The target was a phosphohexomutase from Bacillaceae, possibly just one domain of it: MYKWDVKGKAVFSFNEQYLLLSVIKGDGILVHSGEQYSLKKGTHLIIPVGLGEFEVDGDCELMVVSHP

The starting binder was a nanobody: DVQLVESGGGLVQPGGSLRLSCAASGRTFSSNSMGWFRQAPGKAREFVVAITSLGSTMDAVSLEGRFTISRDNAKNTVYLQINSLRPEDTAVYYCASSSRDGFDVRYPEDFYDYWGQGTLVTVSS

Modelled complex:
Amino acid sequence: MYKWDVKGKAVFSFNEQYLLLSVIKGDGILVHSGEQYSLKKGTHLIIPVGLGEFEVDGDCELMVVSHP
Amino acid sequence: DVQLVESGGGLVQPGGSLRLSCAASGRTFSSNSMGWFRQAPGKAREFVVAITSLGSTMDAVSLEGRFTISRDNAKNTVYLQINSLRPEDTAVYYCASSSRDGFDVRYPEDFYDYWGQGTLVTVSS
């Protein structure tokens, strides 16, 4: 389990497992392929296998779990 | 290529603090992710913290927030602040650099291309 502290833009890569993201503090947006998804405290997202790269832009903290 | 040199290791008492430095030379430092790993005697090398070029960080939750990474791009240097030191923090600490900017959560060690020689931190009462 990891904690991400995002300040401004951050690019994340992910190839072979899904990620579980939980926004624990702050806010931002997740951007992938031109689509934007709102991030705020209490937001929970599943990042599917094979998504590749995504960007988070904001000032937020996320708990991150990677699972096979 | 990139060369990384860690410094600041030594003998410290439990409950103390220590700041490690990693000086980078070679390619552009300011556009790459940097990380800290550690290897205790008889154990596999483990991820500690990482920082992107823009200052976003990733840390292992099991380390309870006692490890803080920062970077000074003007000096091509990354730092590791270690607080509330415990005997189990005794390890060789390695600085690492990736040719990519960002994080990889599955195999953090495989994300990094360049490694320093390490600096020893010993925590004993």

The site lay mostly along the target's strands. The nanobody's CDR2 region paired backbone to backbone with target M1, K3 and D5, while its CDR3 hydrogen-bonded to target S13, reached the hydrophobic side chains of Y2, W4, F12 and L19, and formed a salt bridge with E16. Residues are numbered sequentially along each chain, not by an antibody scheme, and every change was made in the binder. All structures and binding effects here are model predictions, not experimental findings.

The first mutant changed G to E at position 55 in CDR2, where the glycine only grazed target D5. Judged against the starting design, the predicted effect on binding was neutral. The glutamate brushed target D5 and K7 without forming a salt bridge, so its charge apparently had little to do. The starting sequence remained the working design.

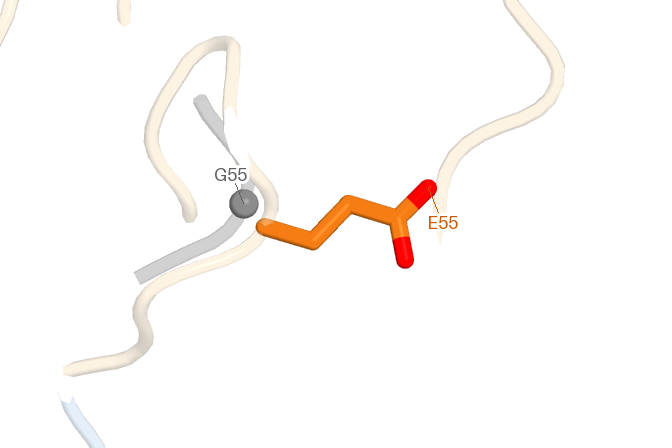
G to E at position 55, with no target residue near enough to draw; close-ups show the old side chain in gray, the new one in orange and target residues in blue. Only one of the repeated predictions is pictured each time, with dashes for its possible hydrogen bonds; the text follows the consensus of the predictions, so the two can differ.

Next came D to F at position 59 in CDR2. The aspartate lay against target K3 and shared a backbone hydrogen bond with it. Predicted affinity declined, and the change was dropped. Phenylalanine kept the backbone bond but lost the side-chain contact, although binder R106 gained a bond to target E16's backbone. An acid was probably the better neighbor for a positively charged lysine.

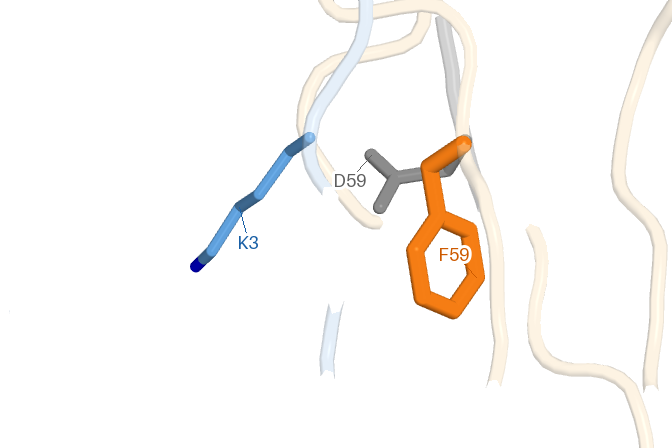
D to F at position 59, with target K3.

In CDR3, F became L at position 103. The phenylalanine had rested on target F12 and made a backbone hydrogen bond with S13. This made the binder stickier in the model, and the mutant became the working design. Leucine kept both interactions and added a backbone bond with target V11, while binder D104 gained a hydrogen bond to target S13. The smaller hydrophobic side chain may have let the loop settle closer to the strand.

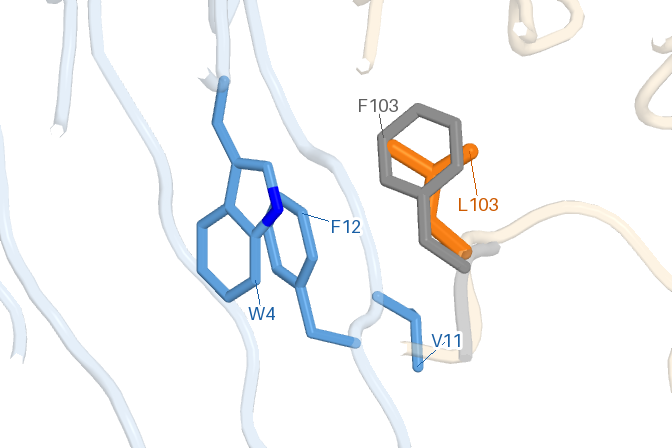
F to L at position 103, with target W4, V11 and F12.

Two residues along, V became R at position 105. The valine touched target Y2, W4 and L19, with a backbone bond to S13. The computed effect on binding was a large reduction, so valine stayed. Arginine gave up those contacts and merely skimmed target E16, and binder D104 lost its bond to target S13. A long, charged side chain was likely a poor match for this greasy patch.

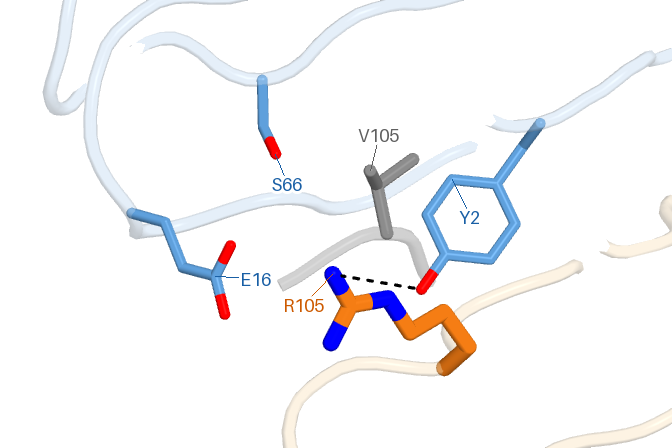
V to R at position 105, the old binder overlaid on the new pose, with target Y2, E16 and S66.

Back in CDR2, a mutant changed S to W at position 56. The serine touched target V6 and hydrogen-bonded to the backbone of K7. Predicted affinity fell below the working design's, and serine was kept. Tryptophan reached target W4, V6, K7, A10, F12 and V56 and bonded to the backbone of G8. Meanwhile, binder L103 lost its backbone bonds to target V11 and S13, and binder D104 lost its bond to target S13. The big ring seemed to win its contacts at CDR3's expense.

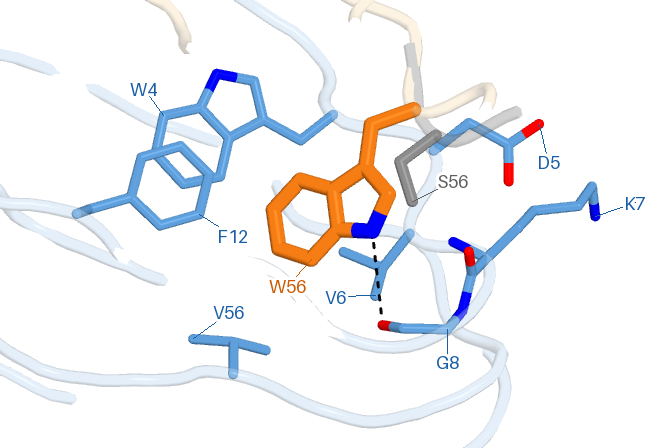
S to W at position 56, with target residues including W4, V6, K7, G8 and F12.

Then came R to F at position 106 in CDR3. The arginine formed a salt bridge with target E16, bonded to the backbone of N15 and leaned on Q17. The modelled binder was no more or less sticky, and arginine stayed. Phenylalanine lay against target F14, Q17, L19 and S66, so the ring's hydrophobic contact may have made up for the lost polar interactions.

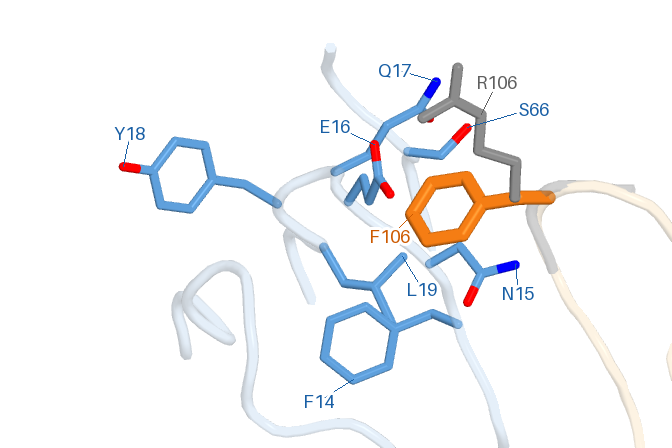
R to F at position 106, with target residues including F14, E16, Q17, L19 and S66.

Another mutant changed L to D at position 54 in CDR2, where the leucine made only glancing contact with target K7 and K9. The predicted effect was a reduction in binding, and leucine stayed. Aspartate was just as loosely engaged and formed no salt bridge with either lysine. The contacts did not explain the decline.

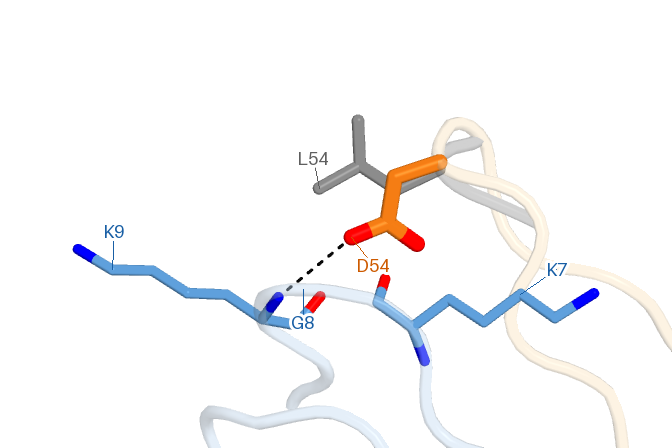
L to D at position 54, with target K7, G8 and K9.

In CDR3, Y became G at position 107, where the tyrosine had no lasting contact with the target. Predicted affinity improved, and this became the working design. Glycine made no steady contact either, but other residues shifted. Binder V105 traded target Y2 for F14, binder A60 picked up target Y2, and binder D59 lost its side-chain contact with target K3. Removing the ring, or adding backbone flexibility, may have helped the loop seat itself.

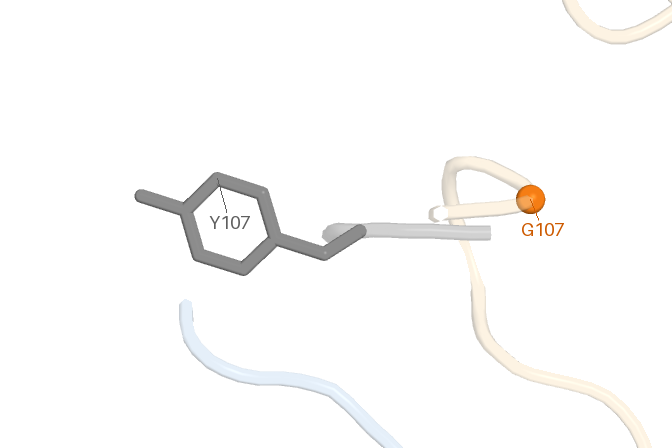
Y to G at position 107, the old binder overlaid on the new pose, with no target residue near enough to draw.

The next mutant carried two CDR3 changes, G to P at position 102 and P to Q at position 108. The glycine grazed target V11, and the proline by now had no steady target contact. The pair made the binder stickier in the model, and both were carried forward. P102 settled against target V11, while Q108 stayed clear. Binder F111 gained contact with target S13 and binder D59 regained target K3, though binder S56 lost target V6. Proline may have stiffened the loop usefully, but neither change was tested alone, so neither can take the credit.

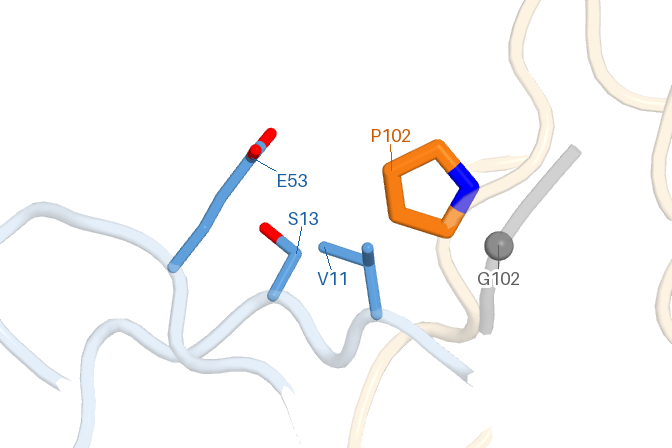
G to P at position 102, with target V11, S13 and E53.

On this new working design, S became Y at position 56, where the serine still hydrogen-bonded to the backbone of target K7. The predicted effect on binding was a large reduction, and the change was discarded. The model could not place this mutant reliably, so its contacts were unknown. Crowding by the ring was a plausible cause, in keeping with the tryptophan result.

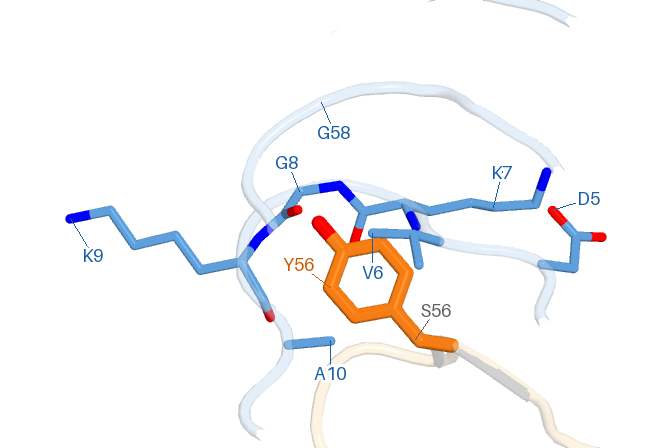
S to Y at position 56, the mutant overlaid on the earlier design's pose, with target residues including V6, K7, G8 and A10.

V to R at position 105 was then tried in the altered CDR3. The valine now nestled among target W4, F12, F14 and L19, with its backbone bond to S13. Predicted affinity dropped steeply, and valine stayed. Arginine only brushed target S13. Binder L103 lost its backbone bond to that residue, and a salt bridge the working design had acquired, from binder R100 to target E53, broke. Valine appeared to anchor much of the loop.

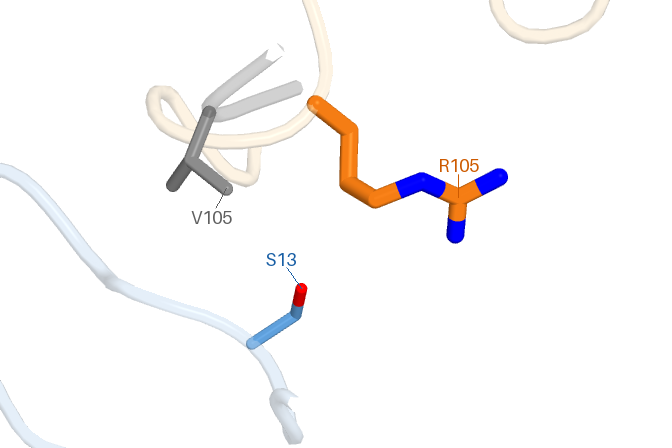
V to R at position 105, the old binder overlaid on the new pose, with target S13.

A double mutant combined D to N at position 101 with V to R at position 105. The aspartate had no steady target contact, while the valine sat in its hydrophobic patch. The modelled binder was far less sticky, and neither change was kept. Neither new residue held on to the target, and binder L103 and F111 lost their contacts with target S13. Arginine alone had caused a similar fall, so little could be learned about the asparagine.

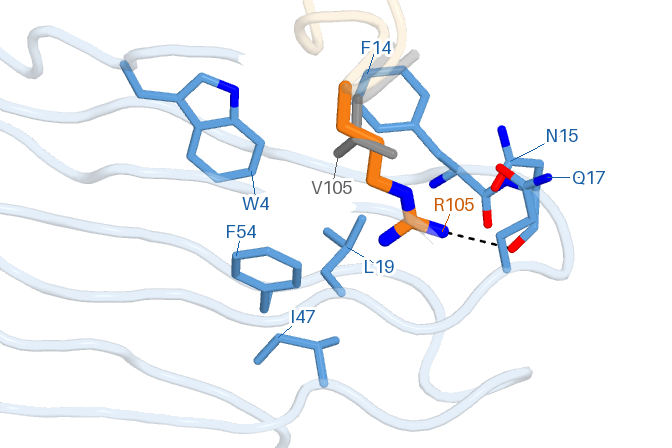
V to R at position 105 in the double mutant, with target residues including W4, F14 and L19.

In CDR2, M became F at position 58, where the methionine lay across target Y2 and W4. The computed effect was a large reduction in binding, so methionine stayed. Phenylalanine kept target W4 but swapped Y2 for F12. Binder L103 lost target F12, binder P102 lost target V11, and binder R100's salt bridge disappeared. The rigid ring may have intruded on space that CDR3 needed.

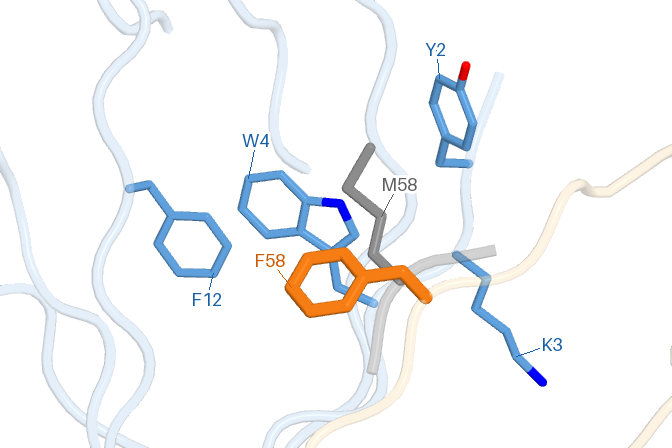
M to F at position 58, with target Y2, K3, W4 and F12.

Next was R to K at position 106. In this working design the arginine touched target E16 and S66, formed a salt bridge with E16, and hydrogen-bonded through its own backbone to target Y2. Predicted affinity was essentially unchanged, and arginine was retained. Lysine reproduced all these interactions, as suited another long, positive side chain.

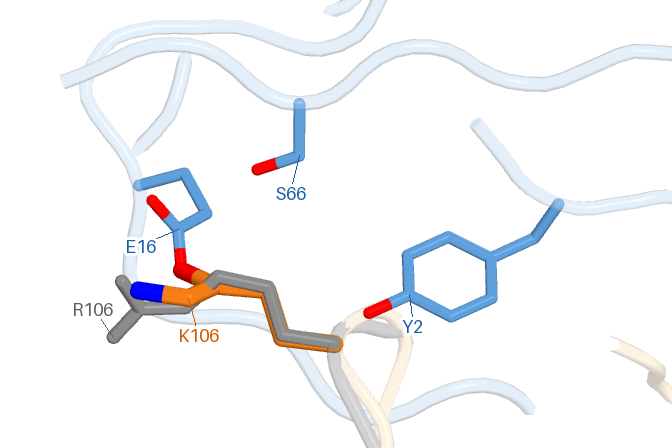
R to K at position 106, with target Y2, E16 and S66.

Another mutant changed R to L at position 106, replacing the same partner of target Y2, E16 and S66. It was far less sticky in the model and was set aside. Leucine found no stable contact, and CDR3 shifted, losing binder R100's salt bridge and binder L103's backbone bond to target S13. Charge alone could not explain this, since phenylalanine had been tolerated in an earlier design. Leucine perhaps offered neither the salt bridge nor a ring's broad surface.

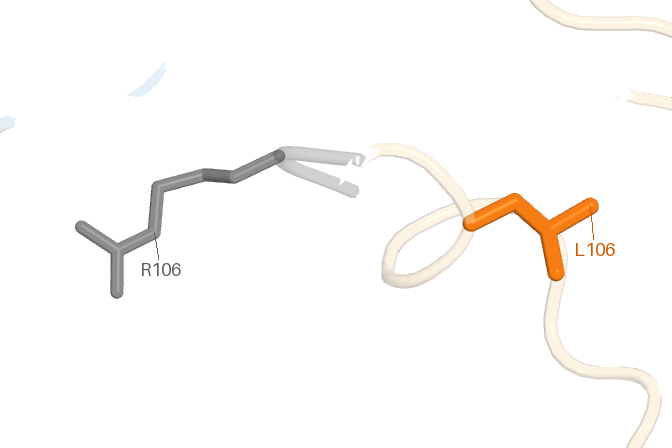
R to L at position 106, the old binder overlaid on the new pose, with no target residue near enough to draw.

M to F at position 58 was then paired with V to R at position 105. Between them, the original residues covered target Y2, W4, F12, F14 and L19. The predicted effect on binding was a large reduction, and both changes were dropped. No trustworthy pose emerged. Each change had been costly alone, and neither appeared to compensate for the other.

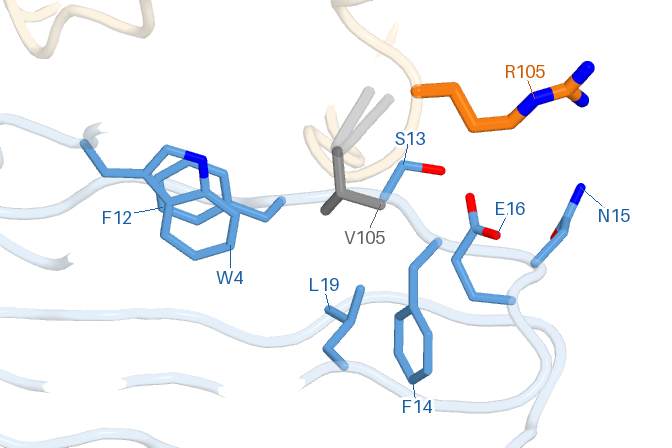
V to R at position 105 in the double mutant, overlaid on the earlier design's pose, with target residues including W4, F12, F14 and L19.

At position 56, S became R, replacing the serine that bonded to target K7's backbone. Predicted affinity declined sharply, and serine stayed. The mutant's placement was too uncertain to read contacts from. Like tryptophan and tyrosine, arginine was probably too large here, and its charge may also have sat badly near target K7.

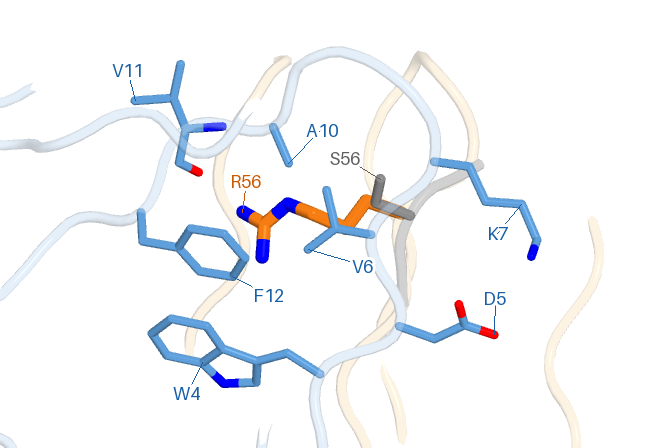
S to R at position 56, the mutant overlaid on the earlier design's pose, with target residues including W4, V6, K7 and F12.

Then came M to H at position 58, the residue spanning target Y2 and W4. The modelled binder became far less sticky, and methionine was kept. Histidine touched the same residues, but binder R100 lost target E53 and binder F111 lost target S13. The local contacts did not account for so large a fall, though both rings tried here suggested that methionine's flexibility mattered.

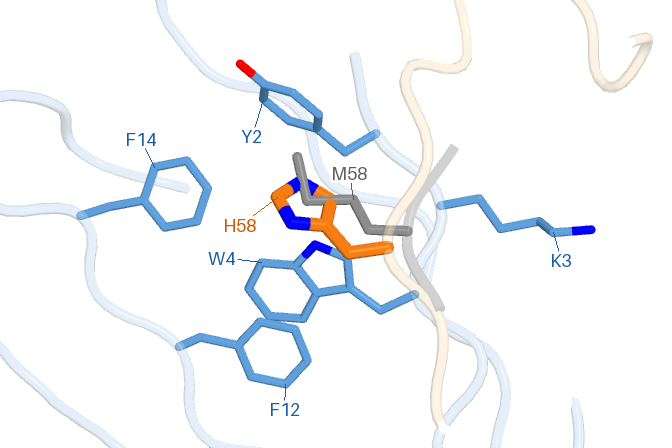
M to H at position 58, with target Y2, K3, W4, F12 and F14.

Elsewhere in CDR2, L became Y at position 54, where the leucine skimmed target K7 and K9. The predicted effect was a large reduction in binding, and leucine stayed. Tyrosine only grazed target K7, and binder R100's salt bridge was lost. As with aspartate, the contacts at this position offered no clear explanation.

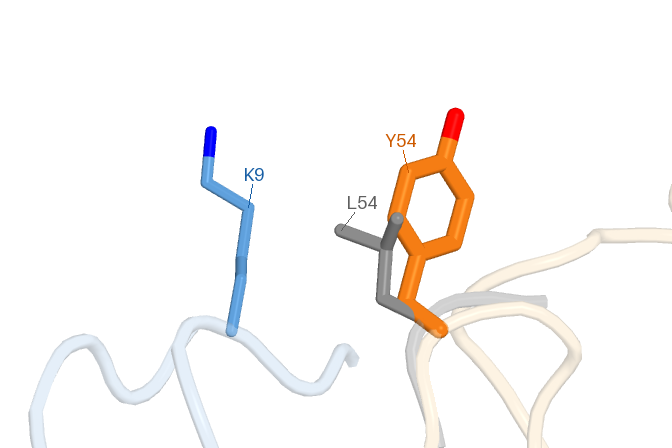
L to Y at position 54, with target K9.

The best design overall carried four CDR3 changes: G to P at position 102, F to L at position 103, Y to G at position 107 and P to Q at position 108. It was predicted to bind far better than the starting nanobody, with a confidently modelled interface.

Its sequence was: DVQLVESGGGLVQPGGSLRLSCAASGRTFSSNSMGWFRQAPGKAREFVVAITSLGSTMDAVSLEGRFTISRDNAKNTVYLQINSLRPEDTAVYYCASSSRDPLDVRGQEDFYDYWGQGTLVTVSS

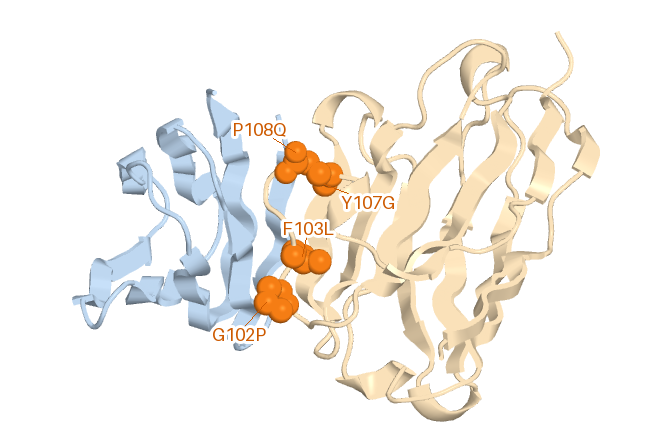
The final complex, with the target in pale blue, the binder in pale orange and side chains that differ from the start as orange spheres.

Taken together, the predictions favored a binder that held this target's strands through backbone hydrogen bonds on two fronts. Binder T57, D59 and V61 paired with target D5, K3 and M1, while binder L103 and V105 bonded to target S13, and L103 to V11 as well. The target's hydrophobic patch wanted modest, nonpolar side chains from the binder: valine at 105 against W4, F12, F14 and L19, leucine rather than phenylalanine at 103 against F12, and flexible methionine at 58 across Y2 and W4.

Around that core, the predictions favored a small serine at binder position 56, aspartate at 59 beside target K3, and arginine or lysine at 106 beside target E16, although phenylalanine was tolerated there in an earlier design. Binder R100's salt bridge to target E53 vanished in many of the weaker predicted binders, but was never tested directly. Loop shape also seemed to count, with glycine favored at 107, and proline at 102 together with glutamine at 108.

The changes the predictions disfavored were arginine at 105, bulky residues at 56, rings at 58, phenylalanine at 59, leucine at 106, and aspartate or tyrosine at 54. Extra contact from one large side chain was no guarantee of better predicted binding, especially when it came with the loss of CDR3's backbone bonds to the target.